# Substitutions at the interface of a nanobody and a Bacillus ArsR-family protein

The starting design is a nanobody that rests its CDR2 and CDR3 loops against a largely helical face of a possible ArsR-family transcriptional regulator from Bacillus. Every structure and effect on binding described here is a computed estimate, and none has been measured.

Target sequence: MNISKVDLLLRSDLRVHILSYLLDGKAYPASELAHVAKIKPKTATYHLSKMQEEGILSIEKHGKHSYYRIFNSEISKILESFLVASPQEKIKPLLQSYLKN

Starting binder: QVQLVESGGGLVQAGGSLKVSCAASGRSLSEYNMAWFRQAPGKEREFVSGIGIYGATVYADSVKGRFTISRDNTKNTVSLQMDSLKPEDTAVYYCAALEHEVYRMRDPDYYDYWGQGTQVTVSS

Predicted complex (target, then binder):
């Protein structure tokens, strides 16, 4: 995963929210990630499926429910580095959205 | 619940070095973004350095190149090596833990867990 793809990935406020939550290394269902990002479950599932197709996330089945995790620790390290490097410019719209809600 | 205890503060001459450490109990630090903040008398608490779960490090401009943050998940500690110390580094140094939102690492208002602090005094 190269730098330009990571920067484009992280321009989406919804993806920043979801990916930051997944950095603890645990797997979560789409419903919890939707709640964390304050979006509808269908919107969360769309973004999670896209990130899984892009190789960012992996999927685990727990019965009939799908759980999502960051694919591996190498990707987690890359995402973490970008999220800490310029957080104010990348997170300002996200922060203002939180304050409105 | 995680409990954080800082140690290693003291009095040191300008140009000297000091290492402060933060030990955690109750839960593993492997799940937390960790940071050091400092507060001098009459000033607001300010970010010094942070380290993510996967080892990404951040430094305030005023300490970059002089301070080194590290974590040791097997000892459940985070440490701050402080070299080339200046009188303006004099402050109470606080260890803090942030769950999840790594992009908020510099903002003290988002930290859930704090130590009681350790005094670092740098004399001229």
């Amino acid at each position: 995963m190269n730098i330009s793809k990571v920067d484009l990935l992280l321009r989406s406020d919804l993806r920043v929210h979801i990916l930051s939550y997944l950095l603890d290394g645990k797997a979560y269902p789409a419903s919890e990630l939707a709640h964390v990002a304050k979006i509808k479950p269908k919107t969360a599932t769309y973004h999670l499926s896209k990130m899984q197709e892009e190789g960012i996330l992996s999927i685990e089945k727990h019965g009939k429910h799908s759980y999502y995790r960051i694919f591996n620790s190498e990707i987690s390290k890359i995402l973490e580095s970008f999220l800490v490097a310029s957080p104010q410019e990348k997170i300002k719209p996200l922060l203002q959205s939180y304050l409105k809600n | 619940q995680v409990q954080l205890v800082e140690s290693g503060g003291g009095l040191v001459q300008a140009g000297g070095s000091l290492k402060v450490s933060c030990a955690a109990s109750g839960r593993s630090l492997s799940e937390y973004n960790m940071a050091w903040f400092r507060q001098a008398p009459g000033k607001e608490r300010e970010f010094v350095s942070g380290i993510g779960i996967y080892g990404a490090t951040v430094y305030a401009d005023s300490v970059k190149g002089r301070f080194t943050i590290s974590r040791d998940n097997t000892k459940n500690t985070v440490s701050l090596q402080m070299d080339s110390l200046k009188p303006e580094d004099t402050a109470v140094y606080y260890c803090a833990a942030l769950e999840h939102e790594v992009y908020r690492m510099r903002d003290p208002d988002y930290y859930d867990y704090w130590g009681q602090g350790t005094q670092v005094t740098v004399s001229s």

Numbering is sequential along each chain and follows no antibody scheme. In CDR2, the backbone of residues 53 to 56 hydrogen-bonds to target Glu80. Tyr54 lies against target Leu23, Ser76, Lys77 and Glu80 and bonds to the Leu23 backbone, while Val58 meets target Val84. In CDR3, His100 engages target Tyr21, Val102 covers target Leu23, Leu83 and Val84, Tyr103 rests on target Val16 and Ser20, and Arg106 bonds to the target's Val84 backbone. Glu31 of CDR1 forms a salt bridge with target Lys26.

Each round makes two substitutions in the parent, the best binder so far.

## The two loops and the acidic residues facing them

In round 1, should the binder carry Tyr54 to Leu and Tyr103 to Asp, its predicted affinity falls sharply. The variant has no reliable placement on the target. Both aromatic rings are gone, along with the hydroxyl available to bond to the target's Leu23 backbone, and their contributions cannot be separated. The starting design remains the parent.

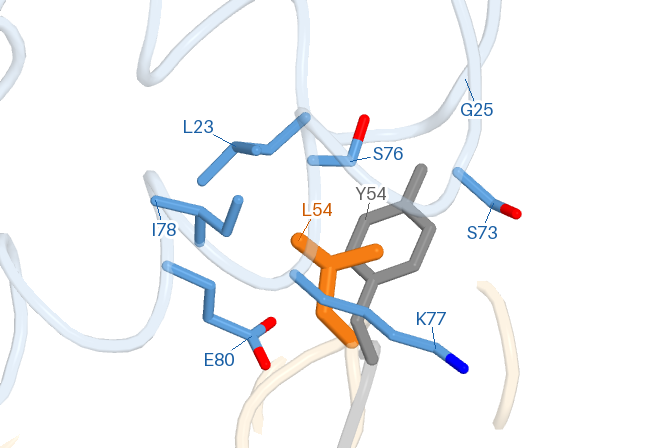
Tyr54 to Leu, overlaid on the parent's pose near target Leu23, Ser76, Lys77 and Glu80, with the old side chain gray, the new one orange and target residues blue. Only one of the repeated predictions is pictured each time, with dashes for its possible hydrogen bonds; the text goes by what most predictions agree on, which may be fewer bonds.

Introduced in round 2, Ile53 to Arg and His100 to Lys give a computed affinity that is improved. Arg53 keeps the backbone bond to target Glu80 and also reaches target Asp24. Lys100 preserves histidine's contacts with target Tyr21, adding a salt bridge to Asp24 and a hydrogen bond to target Tyr28. Two long, positive side chains plausibly suit this acidic spot, and both are carried forward.

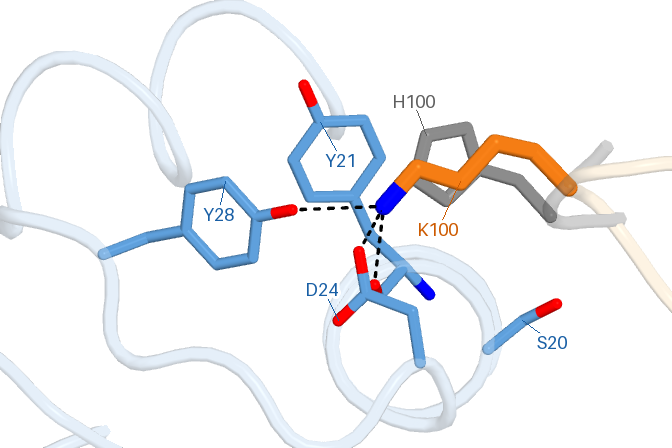
His100 to Lys beside target Tyr21, Asp24 and Tyr28.

Introduce Ala56 to Ser and Lys100 to Asn in round 3, and the result is essentially no shift in predicted binding. The serine adds hydrogen bonds to target Glu80 and the Ser81 backbone, whereas the shorter, neutral Asn100 loses all of lysine's stable contacts. Gain and loss may cancel, and the parent is retained.

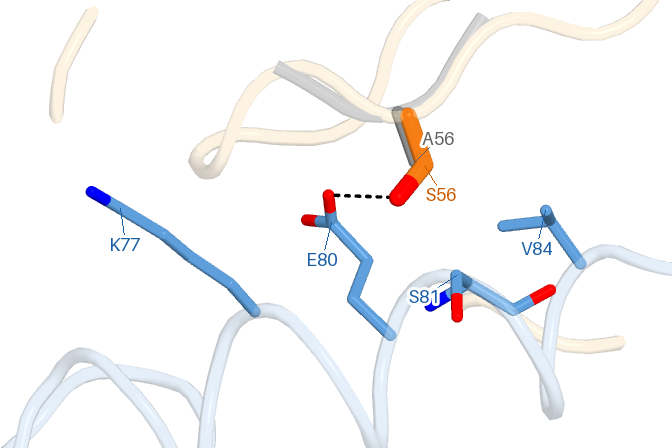
Ala56 to Ser beside target Glu80 and Ser81.

With Asn33 to His and Glu101 to Gly in round 4, affinity is expected to rise. His33, in CDR1, hydrogen-bonds to target Glu80, which asparagine only grazed. Gly101, like the glutamate, scarcely meets target Ser20, but removing a negative charge near target Asp24 may help. Arg53 gains contact with target Leu23, although Val102 loses a backbone bond to Ser20. This variant becomes the parent.

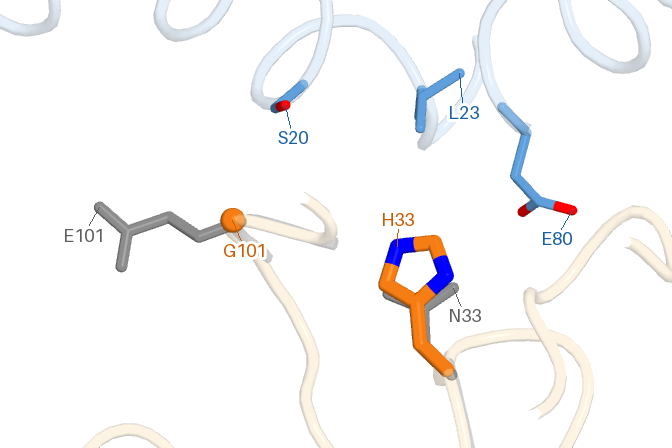
Asn33 to His and Glu101 to Gly, with target Ser20, Leu23 and Glu80.

In round 5, Arg53 to Ala and Gly101 to Thr leave the modelled affinity severely compromised. Alanine keeps the backbone bond to target Glu80 but cannot reach Leu23 or Asp24, and threonine only brushes Asp24. The binder shifts, drawing Tyr103 onto target Leu83 and Val84 and separating Lys100 from target Tyr21 and Asp24. The parent stands.

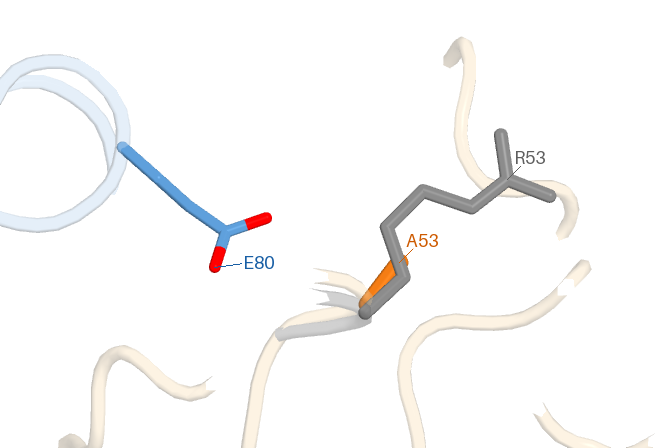
Arg53 to Ala near target Glu80, with the parent overlaid on the new pose.

Round 6 brings Arg53 to Phe and Arg106 to Glu, and with them a steep decline in predicted binding. Phenylalanine keeps arginine's contacts but lacks its charge, while Glu106 cannot donate the side-chain bond to the target's Val84 backbone. Lys100 also loses its bond to target Tyr21, and Tyr103 leaves target Ser20. Either arginine may matter, and both stay.

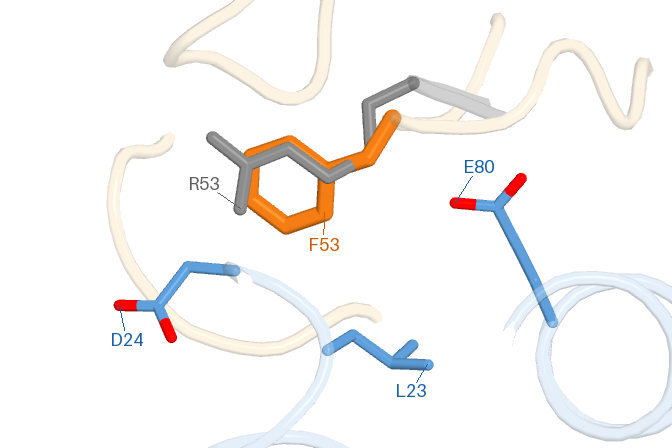
Arg53 to Phe beside target Leu23, Asp24 and Glu80.

## The hydrophobic patch and its polar rim

Should the binder carry Val102 to Ile and Tyr103 to Met, as in round 7, its computed affinity falls. Ile102 touches more of the target, adding Glu80, Val84 and a backbone bond to Ser20. Methionine, however, keeps only Ser20, giving up target Val16 and the hydrogen bond that tyrosine makes to target His17 in this parent. Val58 also leaves target Val84. The losses appear to dominate, and neither substitution is kept.

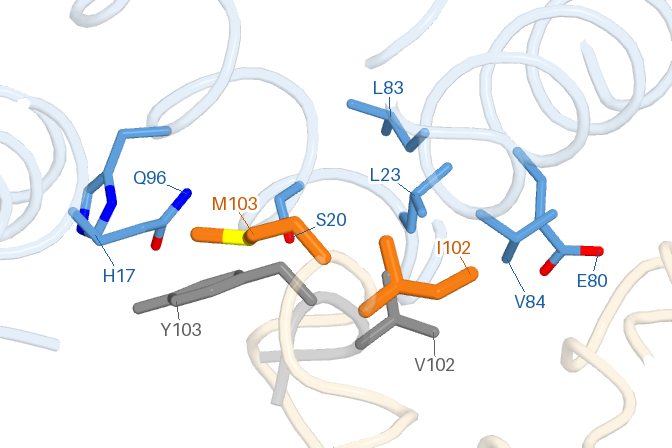
Val102 to Ile and Tyr103 to Met among target His17, Ser20, Leu23, Leu83 and Val84.

In round 8, His33 to Arg and Tyr54 to Glu give a greatly reduced predicted affinity. No credible pose emerges. Glutamate would replace a broad ring with a negative charge beside target Glu80, and arginine may not fit where histidine bonded to that residue. The parent is unchanged.

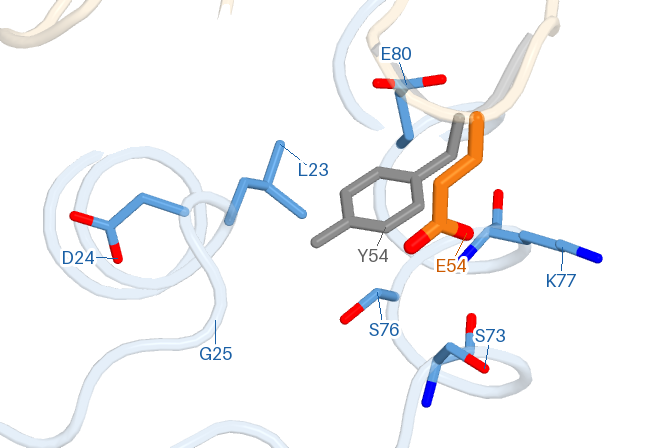
Tyr54 to Glu, overlaid on the parent's pose near target Leu23, Lys77 and Glu80.

Introduce Arg53 to Ile and Lys100 to Asp in round 9, and modelled binding declines steeply. Ile53 loses target Leu23 and Asp24. Asp100 still touches target Tyr21 and bonds to Ser20, but forfeits the bonds to Tyr21 and Tyr28 and the salt bridge to Asp24, which it probably repels. New backbone bonds from residues 101 and 102 to Ser20 do not compensate, and the pair is discarded.

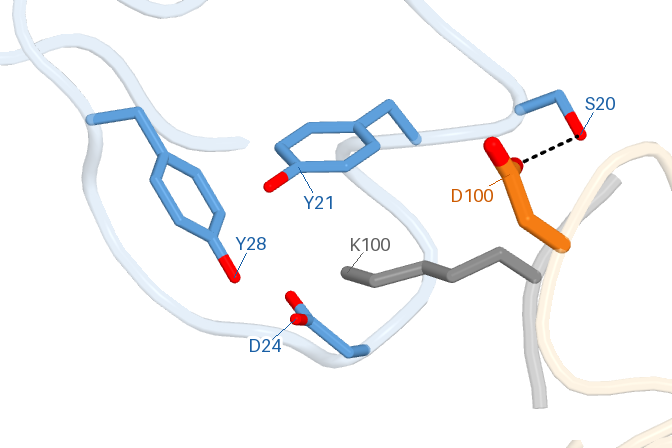
Lys100 to Asp among target Ser20, Tyr21, Asp24 and Tyr28.

With Gly101 to Pro and Tyr103 to Arg in round 10, affinity is predicted to fall a long way. Proline makes no lasting contact and probably constrains the loop, while arginine keeps target Val16 but loses His17 and Ser20. Lys100 loses its bond to target Tyr21, and Arg53 leaves target Leu23. Despite new contacts with target Asp24 and a salt bridge from binder Lys64 to target Glu89, the parent stays.

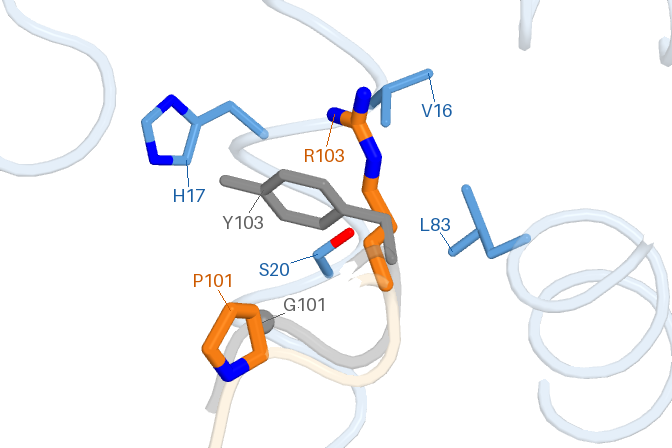
Gly101 to Pro and Tyr103 to Arg, with target Val16, His17 and Ser20.

## The sites around Leu23 and His17 of the target

In round 11, Tyr54 to Arg and Tyr103 to Phe leave the computed affinity compromised. Arg54 preserves the hydrogen bonds but no longer lies against target Leu23. Phe103 covers the same residues as tyrosine but, lacking the hydroxyl, makes no bond to target His17. Either loss could account for the result, and both tyrosines remain.

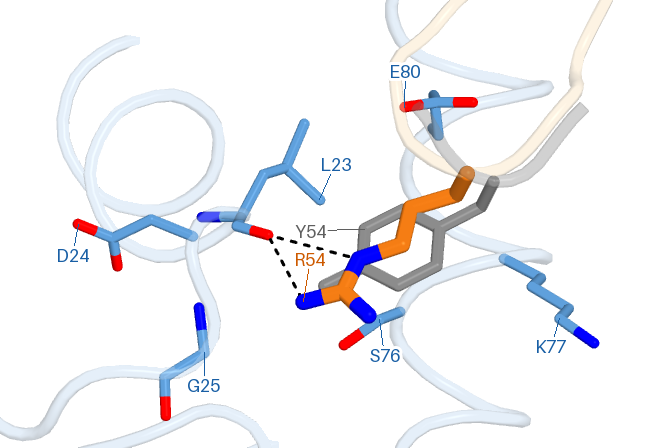
Tyr54 to Arg among target Leu23, Ser76, Lys77 and Glu80.

Combine Gly52 to Asp with Tyr103 to Phe in round 12, and predicted binding drops sharply. The binder can no longer be placed with confidence. Since Phe103 allowed a pose in round 11, suspicion falls on Asp52, which adds bulk and negative charge where glycine skirted target Glu80. The variant is set aside.

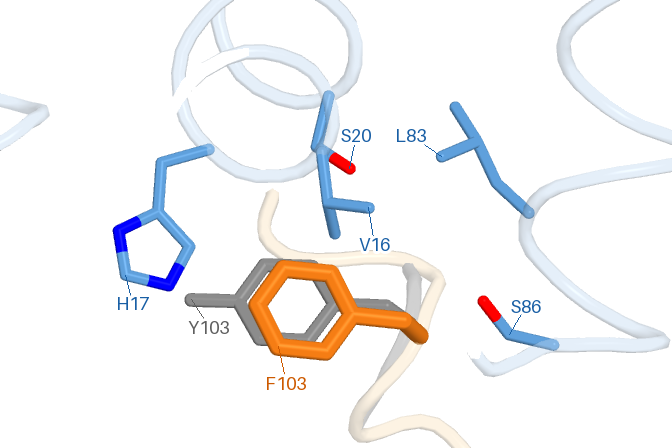
Tyr103 to Phe, overlaid on the parent's pose near target Val16, His17 and Ser20.

Should the binder carry Leu29 to Ile and Tyr103 to Glu, as in round 13, its predicted affinity rises. Glu103 stays against target Val16 and His17 and hydrogen-bonds to both His17 and Ser20, suggesting that polar bonding matters more here than a ring. Val102 regains target Val84 and its backbone bond to Ser20. Residue 29 makes no stable contact in either form, though an indirect effect is possible. Both substitutions enter the parent.

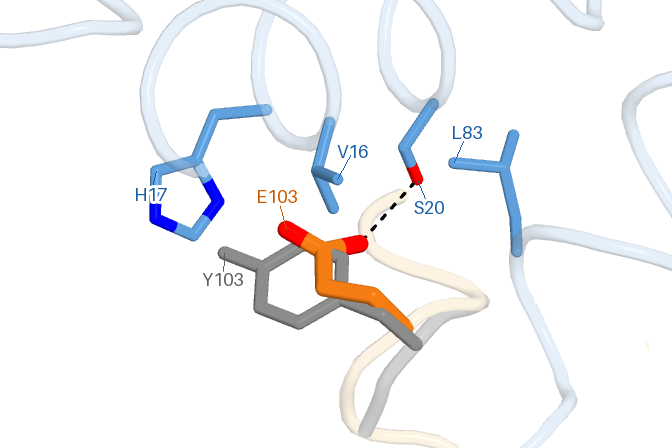
Tyr103 to Glu beside target Val16, His17 and Ser20.

Introduced in round 14, Tyr54 to His and Val102 to Phe give a lower modelled affinity. His54 keeps the hydrogen bonds but, like arginine, loses the packing against target Leu23, which binder His33 now touches. Phe102 retains valine's contacts and adds target Glu80, perhaps at the cost of crowding. Neither is adopted.

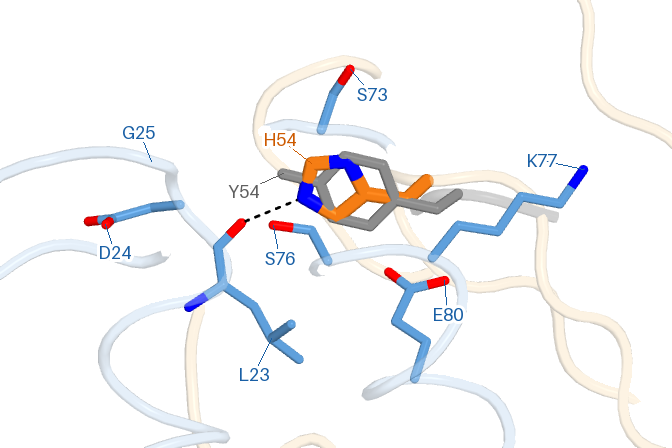
Tyr54 to His among target Leu23, Ser76, Lys77 and Glu80.

## The surface around Val84 of the target

Round 15 introduces His33 to Trp and Val102 to His, and a large decline in predicted binding follows. Tryptophan presses against target Glu80 and Val84, where this parent's histidine only skims Leu23 and Glu80. His102 keeps target Leu23 but loses Leu83, Val84 and the bond to Ser20, and Glu103 no longer packs against target Val16 and His17. A polar ring probably suits the hydrophobic patch poorly, and the parent is retained.

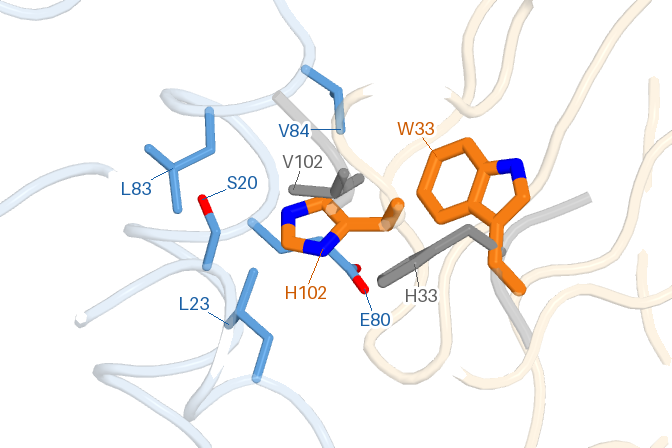
His33 to Trp and Val102 to His among target Leu23, Glu80, Leu83 and Val84.

With Glu103 to Leu and Met105 to Phe in round 16, affinity is expected to fall steeply. Leucine extends its packing to target Ser20 and Leu83 but cannot form glutamate's hydrogen bonds, the likeliest cost. Phe105 meets target Val84 as methionine did. New bonds from His33 to target Glu80 and from Arg53 to the target's Asp24 backbone do not offset the loss, so the parent stands.

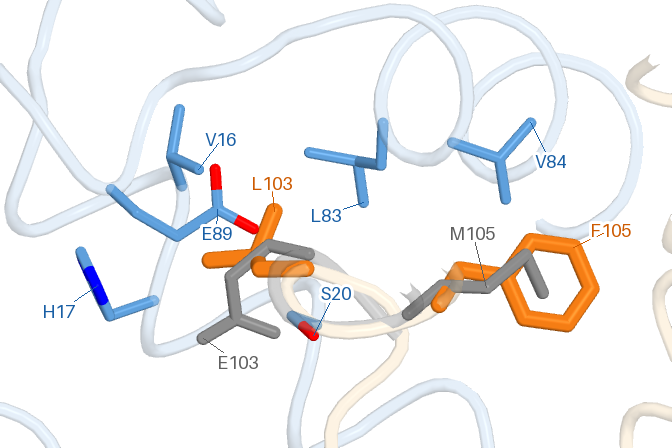
Glu103 to Leu and Met105 to Phe, with target Val16, His17, Ser20 and Val84.

In round 17, Ala56 to Arg and Val58 to Met give a predicted affinity that is compromised. Arg56 keeps target Glu80 and spreads onto Ser81 and Val84, while Met58 still meets Val84. Met105 loses that contact, possibly through crowding, but the contacts do not clearly explain the decline. Neither substitution is kept.

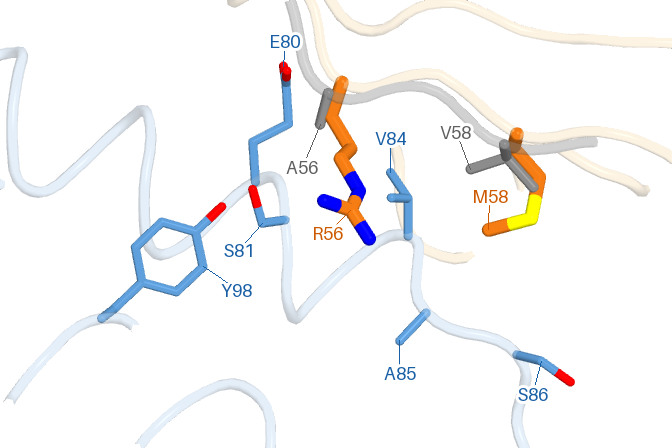
Ala56 to Arg and Val58 to Met beside target Glu80, Ser81 and Val84.

## What the target asks of a binder

The best design is that of round 13, which is predicted to bind far better than the start and has a confidently modelled interface. It carries Leu29 to Ile, Asn33 to His, Ile53 to Arg, His100 to Lys, Glu101 to Gly and Tyr103 to Glu.

Final binder: QVQLVESGGGLVQAGGSLKVSCAASGRSISEYHMAWFRQAPGKEREFVSGIGRYGATVYADSVKGRFTISRDNTKNTVSLQMDSLKPEDTAVYYCAALEKGVERMRDPDYYDYWGQGTQVTVSS

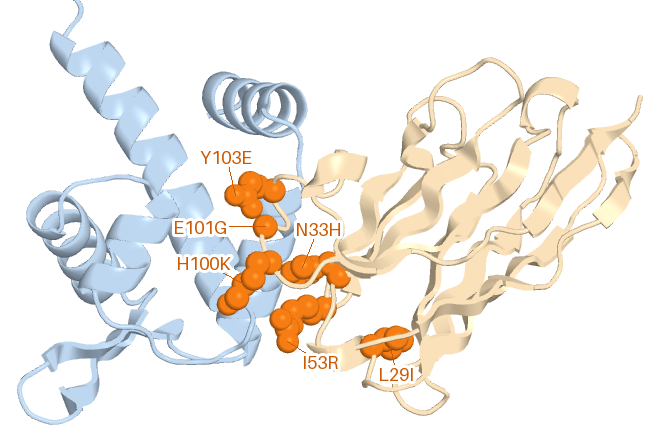
The final complex, with the target pale blue, the binder pale orange and side chains that differ from the start as orange spheres.

Because substitutions came in pairs, preferences at single positions are inferences. In CDR2, the predictions favor an intact run of backbone bonds from residues 53 to 56 to target Glu80, with glycine at 52 and a small residue at 56. Tyr54 fares best at its position, combining a hydrogen bond with packing against target Leu23. Target Asp24 appears to suit the long, positive Arg53 and Lys100, although losing the lysine is tolerated alongside Ser56.

In CDR3, the predictions favor glycine at 101, a compact hydrophobic valine at 102 against target Leu23, Leu83 and Val84, and a side chain at 103 that bonds to target His17 and Ser20, as glutamate does. Arg104 adds a bond to His17, while Val58, Met105 and Arg106 surround target Val84.

The predictions weigh against acidic residues facing target Asp24 or Glu80, extra bulk at 33, 101 or 102, and purely hydrophobic side chains at 103. Added contact is often a poor exchange for a lost hydrogen bond or a well-placed charge.